An arginine on a strand of 8-amino-7-oxononanoate synthase, our target, meets both interface helices of a 78-residue minibinder. Around it lie more arginines, an isoleucine and two proline-containing loops. All structures and binding effects here are computed, and none has been tested by experiment.

Target sequence: MTKVVDLLRQKSRPYLFSNTLAPVVVGASLAVFELLSQSSALRDSLAANTRHFRERMGQAGFQLRPGYHPIVPIMLGEARLASDMAARLLDHGIFVTGFSYPVVPKGAARIRVQISAAHSMAQIDKCVDAFVAVGKQLGVLP

Starting binder: DDLIIDFMKDDAVEEVEDFKDYKDLDESAIDDVVDNLEEMFLQFGRNNGVDEKELKRSVRAITRMARSELRLIKRANQ

Backbone model:
Amino acid sequence: MTKVVDLLRQKSRPYLFSNTLAPVVVGASLAVFELLSQSSALRDSLAANTRHFRERMGQAGFQLRPGYHPIVPIMLGEARLASDMAARLLDHGIFVTGFSYPVVPKGAARIRVQISAAHSMAQIDKCVDAFVAVGKQLGVLP
Amino acid sequence: DDLIIDFMKDDAVEEVEDFKDYKDLDESAIDDVVDNLEEMFLQFGRNNGVDEKELKRSVRAITRMARSELRLIKRANQ
């Protein structure tokens, strides 16, 4: 019972980062060939997905920290903005959480997006499009 | 997996460094930061196929380091 409860707790909160489009949006059918492939192919896919997401988000005008990490912080500043954005992203089928004090310093609120090797470029583009739409609605983007 | 664990370490360093000049850091906030990092890294590792035993061990080590660094920052800013 304790292990099941702990798992459900972790699933509930991190679910927002890990399951953003995974089961409903089918990835490329060729991802099945990975059953016999080296783990390096999955790492290359993770890196490519991360680079694409970071590039698209930066081009749109979002503030990202420099780097190649697949845990991508979208810097928003205000706690209310981070929570409002996360709530509206949910309406677009994008499940993320805003992070604010005390988890991050006051004035440094952000949304963290976890990129997966299993994501397709189409899924990443859909996620970016949702961020852009919500960002314009909330005044993060012009 | 060593690459996935390395990403966690790099992220943890960045998250701790955000507090470098933060004056109001207290033990309750440090606990919340560390708990959040643990939860986030466990999820990230599981989603990227890291062996559960290795994952728990690595996340525990990373979050222990993060807690130690946050306490140093707290003392430095008092």
């Amino acid at each position: 019972m304790t292990k099941v409860v702990d798992l459900l707790r972790q699933k509930s909160r991190p679910y927002l980062f890990s399951n953003t489009l995974a089961p409903v949006v089918v990835g490329a059918s060729l991802a099945v060939f990975e059953l016999l492939s080296q783990s390096s192919a999955l790492r290359d896919s993770l890196a490519a997905n991360t680079r694409h997401f970071r590039e698209r988000m930066g081009q749109a005008g979002f503030q990202l920290r420099p780097g190649y990490h697949p845990i991508v912080p979208i810097m928003l500043g205000e706690a209310r903005l981070a929570s409002d954005m996360a709530a509206r992203l949910l309406d677009h089928g994008i499940f993320v959480t805003g992070f604010s004090y005390p988890v991050v310093p006051k004035g440094a609120a952000r949304i963290r997006v976890q990129i997966s090797a299993a994501h397709s470029m189409a899924q990443i583009d859909k996620c970016v499009d949702a961020f852009v739409a919500v960002g314009k609605q909330l005044g993060v983007l012009p | 997996d060593d690459l996935i664990i390395d990403f966690m370490k790099d992220d943890a360093v960045e998250e701790v460094e955000d507090f470098k000049d933060y004056k109001d850091l207290d033990e309750s906030a440090i606990d919340d930061v560390v708990d959040n990092l643990e939860e986030m890294f466990l999820q990230f590792g599981r989603n990227n196929g890291v062996d559960e035993k290795e994952l728990k061990r690595s996340v525990r080590a990373i979050t222990r380091m993060a807690r130690s660094e946050l306490r140093l920052i707290k003392r430095a800013n008092q």

That arginine is R112. Binder helix 1 pairs E15 with target R110 and R112, and D18 with target R65 and R110. Binder helix 2 gathers M40, F41 and F44 around target I71.

## Design 1: F19W and Y22R

With F19W and Y22R, the binder is predicted to outperform the starting design. The larger ring of W19 keeps target V104 and P105 and adds Y101 and P102. Binder R22 gives up target Y101 but stays against P105 and hydrogen-bonds to the K106 backbone.

The binder also shifts, bringing E14 to target R65 and H69, and the D24 backbone to target Y101. Neither change can be credited alone; both enter the current lead.

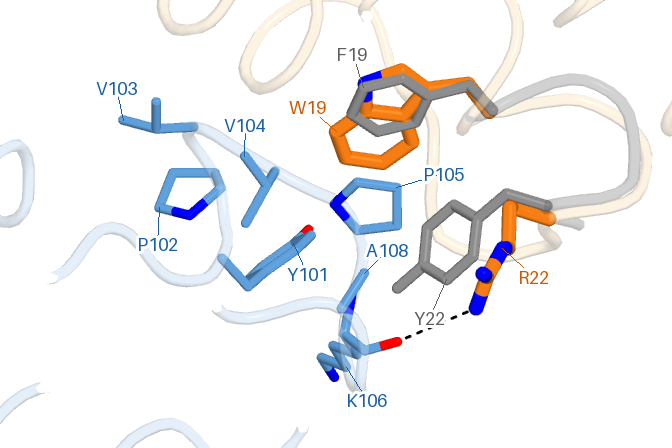
F19W and Y22R by target Y101 to K106, with the old binder laid onto the new pose, old side chains gray, new ones orange and target residues blue. Dashes in these pictures mark polar contacts in a single prediction; only those that persist from model to model count as bonds in the text.

## Design 2: F7Y

Adding F7Y should make binding much tighter. The ring still rests on target H69 and P70 and now reaches L46 and Y68. Tyrosine's hydroxyl lengthens the side chain, probably filling this partly polar patch better. The current lead takes Y7.

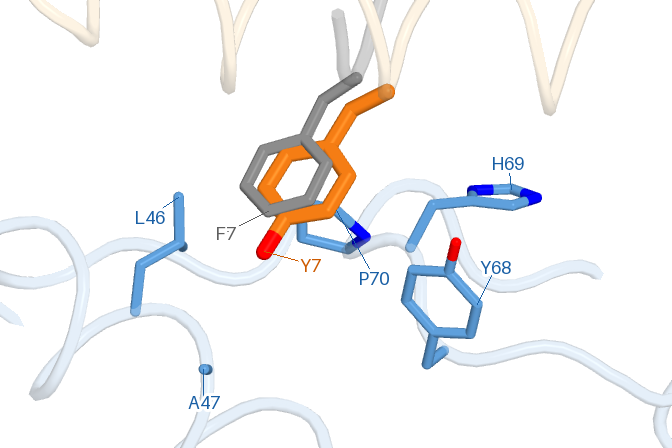
F7Y beside target L46, Y68, H69 and P70.

## Design 3: D18Q and R46K

D18Q with R46K is a large predicted impairment. Binder D18 forms salt bridges with target R65 and R110, whereas neutral Q18 offers that pair only a hydrogen bond to R110. Binder position 46 has no lasting contact either way, so the lost charge is the likelier cause. New hydrogen bonds to target Q114 and A117 do not compensate, and both changes are dropped.

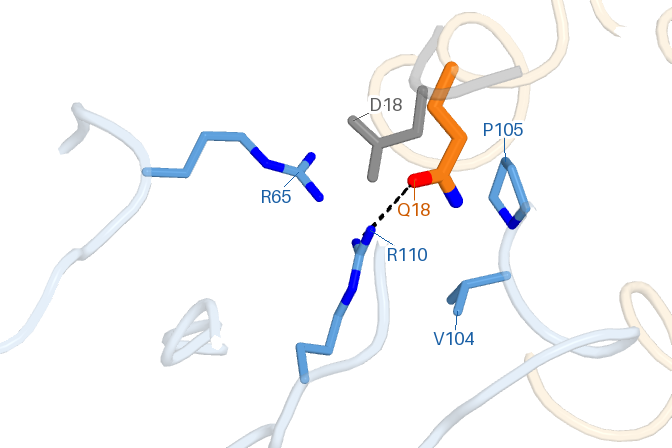
D18Q beside target R65, P105 and R110.

## Design 4: R22W

Relative to the current lead, R22W greatly reduces predicted binding. Tryptophan lies against target Y101, P105 and K106 but loses arginine's hydrogen bond to the K106 backbone. The binder shifts, and its D24 lets go of target Y101 and K106. The bulky ring may disrupt this meeting of loops, so R22 stays.

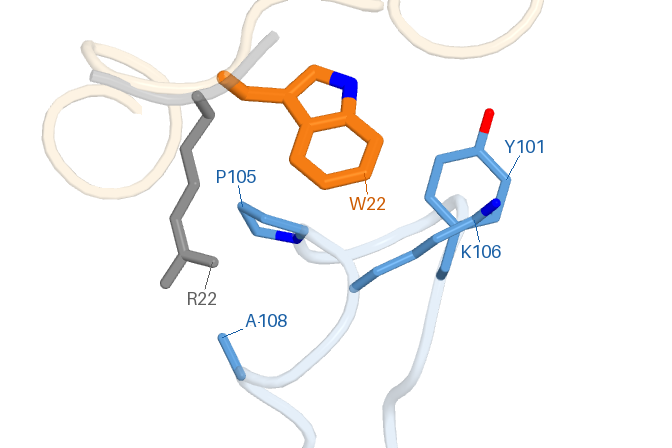
R22W beside target Y101, P105 and K106.

## Design 5: F44Y

The expected effect of F44Y is much weaker binding. The ring keeps target I71 and Q114 but leaves P70, and in the shifted pose binder M40 and F41 both lose target I71. A hydroxyl probably fits poorly in this hydrophobic cluster, although the same substitution helps at binder position 7. F44 stays.

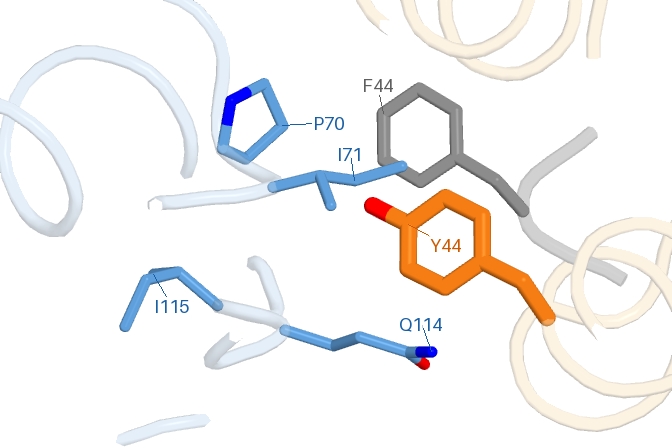
F44Y beside target P70, I71 and Q114.

## Design 6: E14K and D24N

Modelling estimates that E14K with D24N sharply diminishes binding. Binder K14 still hydrogen-bonds to target H69, but replaces a salt bridge to R65 with a potentially repulsive like charge. Binder N24 loses the hydrogen bond to the target K106 backbone, and binder D11 comes off target H69 and I71. Neither change is kept.

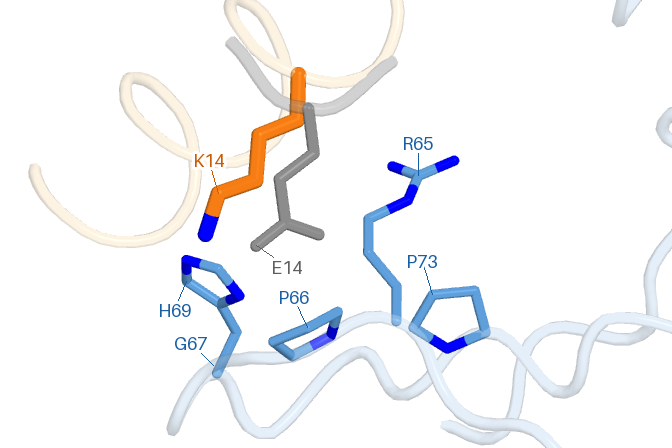
E14K beside target R65 and H69.

## Design 7: E15Y and D32W

If E15Y and D32W go ahead, the current lead is predicted to remain by far the better binder. Y15 touches target V104 and hydrogen-bonds to R112, but the salt bridges to R110 and R112 vanish and the pose moves. Binder W32 meets only target P102, as aspartate does. Lost charge pairing is a plausible cause, though it is not isolated.

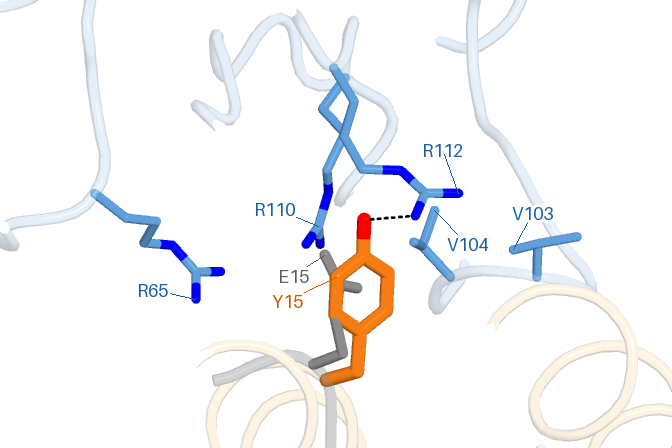
E15Y beside target V104, R110 and R112.

## Design 8: L3M and D24N

Adding L3M and D24N should leave binding about the same. Binder M3 rests on target R43 as leucine does, while binder N24 loses target K106 but keeps its backbone hydrogen bond to Y101. This apparent tolerance of D24N points to E14K as the main liability in design 6. The current lead is unchanged.

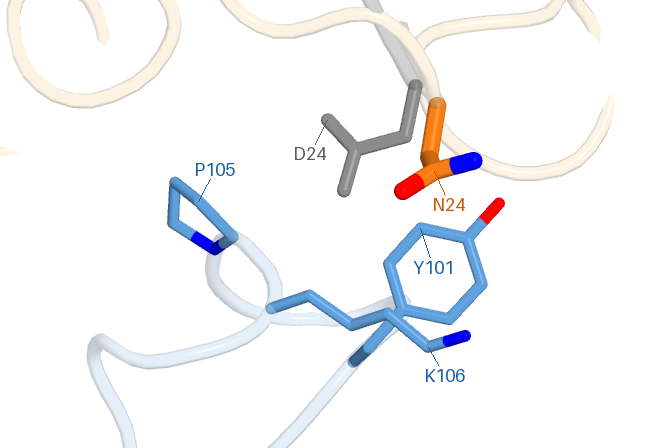
D24N beside target Y101, P105 and K106.

## Design 9: D2F and L3F

D2F with L3F is a predicted improvement. Binder F3 keeps target R43 and adds L42, while position 2 makes no stable contact before or after. Broader packing against this target helix probably explains the gain, though the changes are only tried together. Both join the current lead.

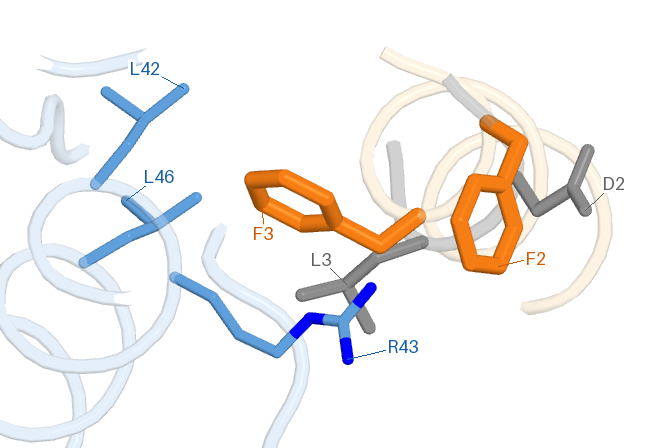
L3F and D2F with target L42, R43 and L46.

## Design 10: A29Y and V33L

Compared with the current lead, A29Y with V33L greatly reduces modelled binding. Beforehand, binder A29 grazes target P102 and binder V33 sits against target V103. The variant cannot be placed reliably, so crowding by the larger side chains is only a guess. Both changes are discarded.

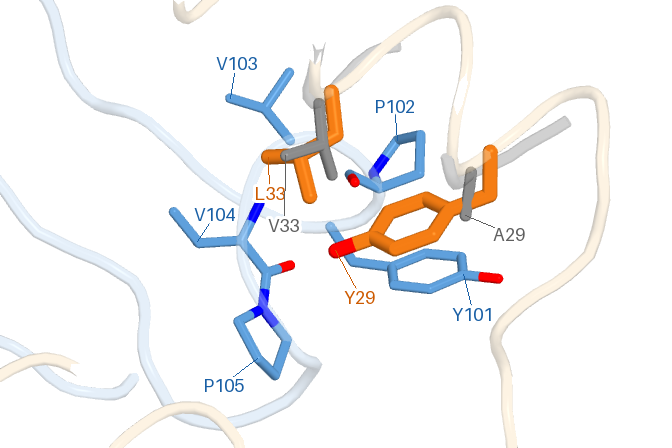
V33L and A29Y near target P102 and V103, with the variant laid onto the earlier design's pose.

## Design 11: E39A and Q43L

The expected effect of E39A with Q43L is weaker binding. Binder Q43 lies against target S18 and N19 and hydrogen-bonds to the N19 backbone. Leucine has no amide for that bond and loses these contacts. Binder position 39 has no persistent partner either way, making Q43L the likelier cause. Neither is kept.

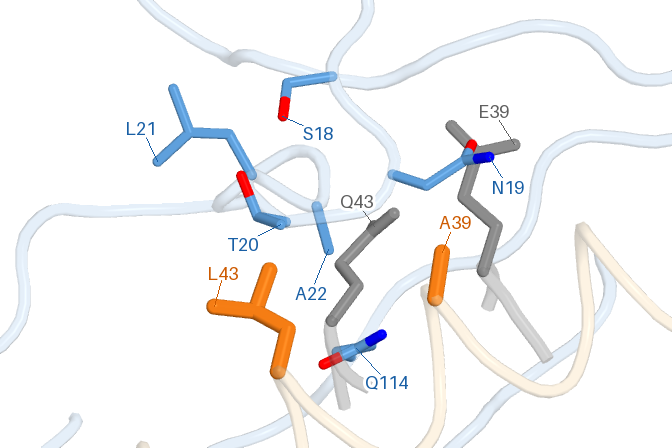
Q43L and E39A with target S18, N19 and L21.

## Design 12: E14D and W19Y

Modelling estimates that E14D with W19Y diminishes binding. The shorter binder D14 keeps its hydrogen bond to target H69 but loses the R65 salt bridge. Binder Y19 trades packing against target Y101 and P102 for hydrogen bonds to the P102 and V104 backbones. Either reduced reach or reduced ring surface could matter, and the current lead stands.

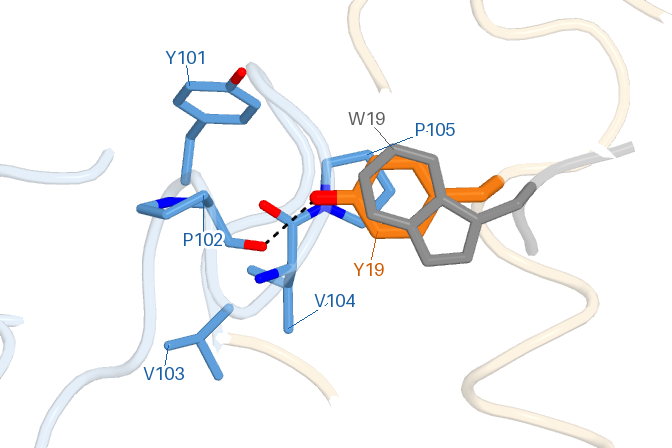
W19Y beside target Y101, P102, V104 and P105.

## Design 13: N36W and M40Q

With N36W and M40Q, the binder is predicted to fall far behind the current lead. W36 touches target F99, V103 and R112 but loses the R112 hydrogen bond. Polar Q40 leaves target I71 and R112 for F99, and the binder shifts. Added bulk and a thinner hydrophobic cluster may both contribute. Neither change is kept.

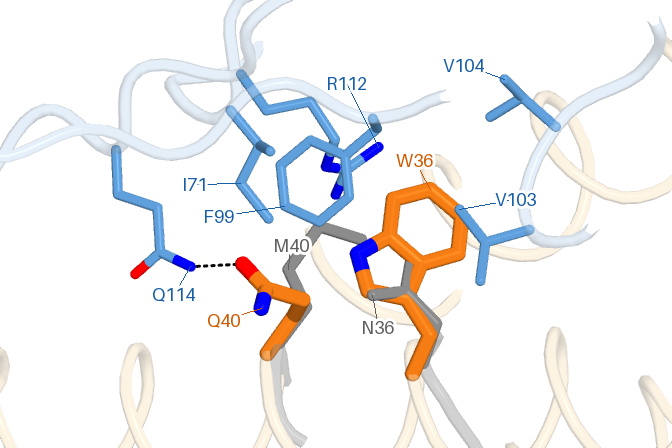
N36W and M40Q beside target I71, F99, V103 and R112.

## Design 14: D10E

Adding D10E should make essentially no difference to binding. Either acid only brushes target H69, so the extra length apparently finds nothing useful. The current lead retains D10.

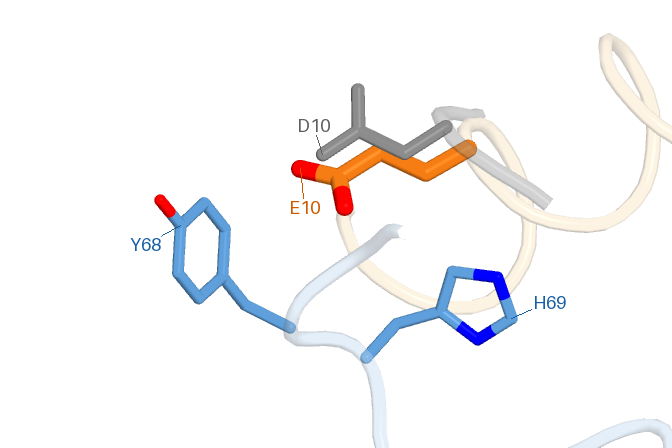
D10E beside target Y68 and H69.

## Design 15: W19E and N36F

W19E with N36F is a large predicted impairment. The changes remove the ring covering target Y101, P102, V104 and P105 and the amide bonded to target R112. A carboxylate probably suits that largely nonpolar loop poorly, but the variant has no dependable pose from which to judge. Both are dropped.

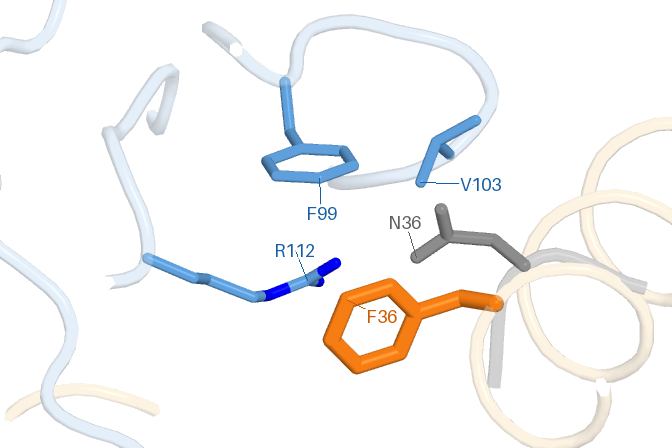
N36F near target F99, V103 and R112, with the variant laid onto the earlier design's pose.

## Design 16: N36S

Relative to the current lead, N36S does essentially nothing to predicted binding. Serine keeps target V103 while losing F99 and the hydrogen bond to R112, which suggests that those two contacts are dispensable. The binder retains N36.

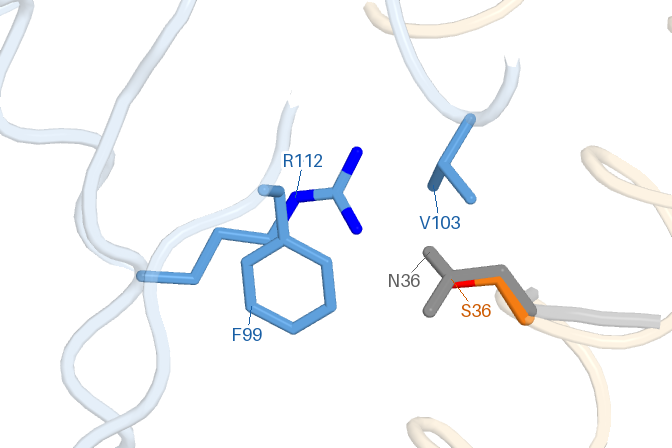
N36S beside target F99, V103 and R112.

## Design 17: N36I

The expected effect of N36I is weaker binding. Isoleucine keeps target F99 and V103 and loses the R112 hydrogen bond. Serine loses that bond harmlessly, so the likelier problem is nonpolar bulk beside the target's charged R112. This also fits the designs carrying W36 and F36, though each has a second change. N36 stays.

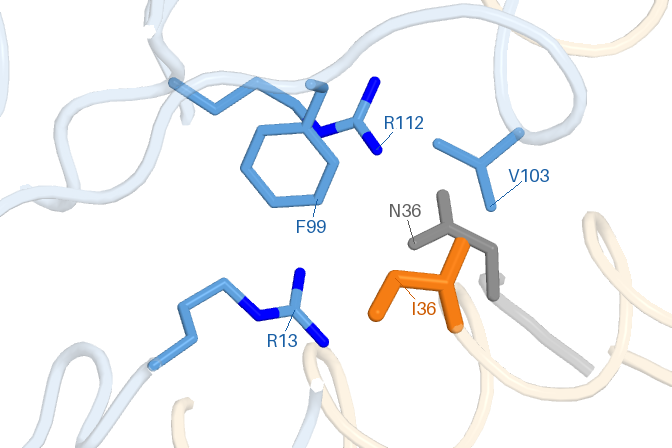
N36I beside target F99, V103 and R112.

## What the target wants

The best binder overall is design 9, carrying D2F, L3F, F7Y, F19W and Y22R. It is predicted to bind far better than the start, with a confidently modelled interface.

Its sequence: DFFIIDYMKDDAVEEVEDWKDRKDLDESAIDDVVDNLEEMFLQFGRNNGVDEKELKRSVRAITRMARSELRLIKRANQ

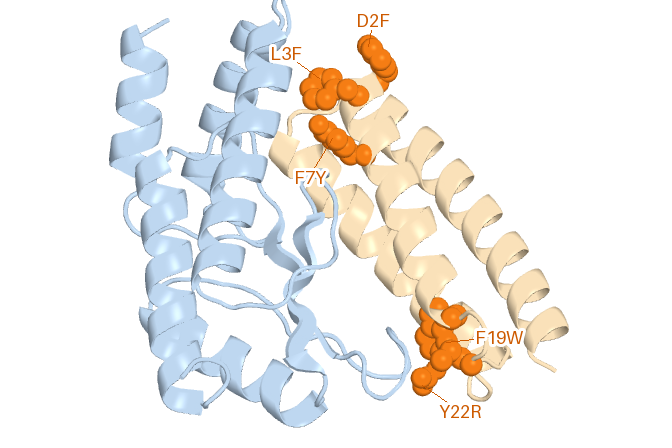
The whole final complex, with the target pale blue, the binder pale orange and side chains that differ from the start as orange spheres.

The predictions favor acids at binder positions 14, 15 and 18, facing target R65, R110 and R112. They favor aromatics on either side: binder F3 against target L42 and R43, binder Y7 against target L46, H69 and P70, and binder W19 across the target loop from Y101 to P105.

On binder helix 2, the preferred arrangement keeps hydrophobic M40, F41 and F44 around target I71, with a small polar residue at position 36. Binder R22 and Q43 supply hydrogen bonds to the target backbone.

The predictions disfavor tryptophan at binder position 22, tyrosine at 44 and nonpolar bulk at 36. Less certainly, because the evidence comes from paired changes, they also argue against removing the three acidic charges, replacing W19, M40 or Q43, or enlarging positions 29 and 33 together.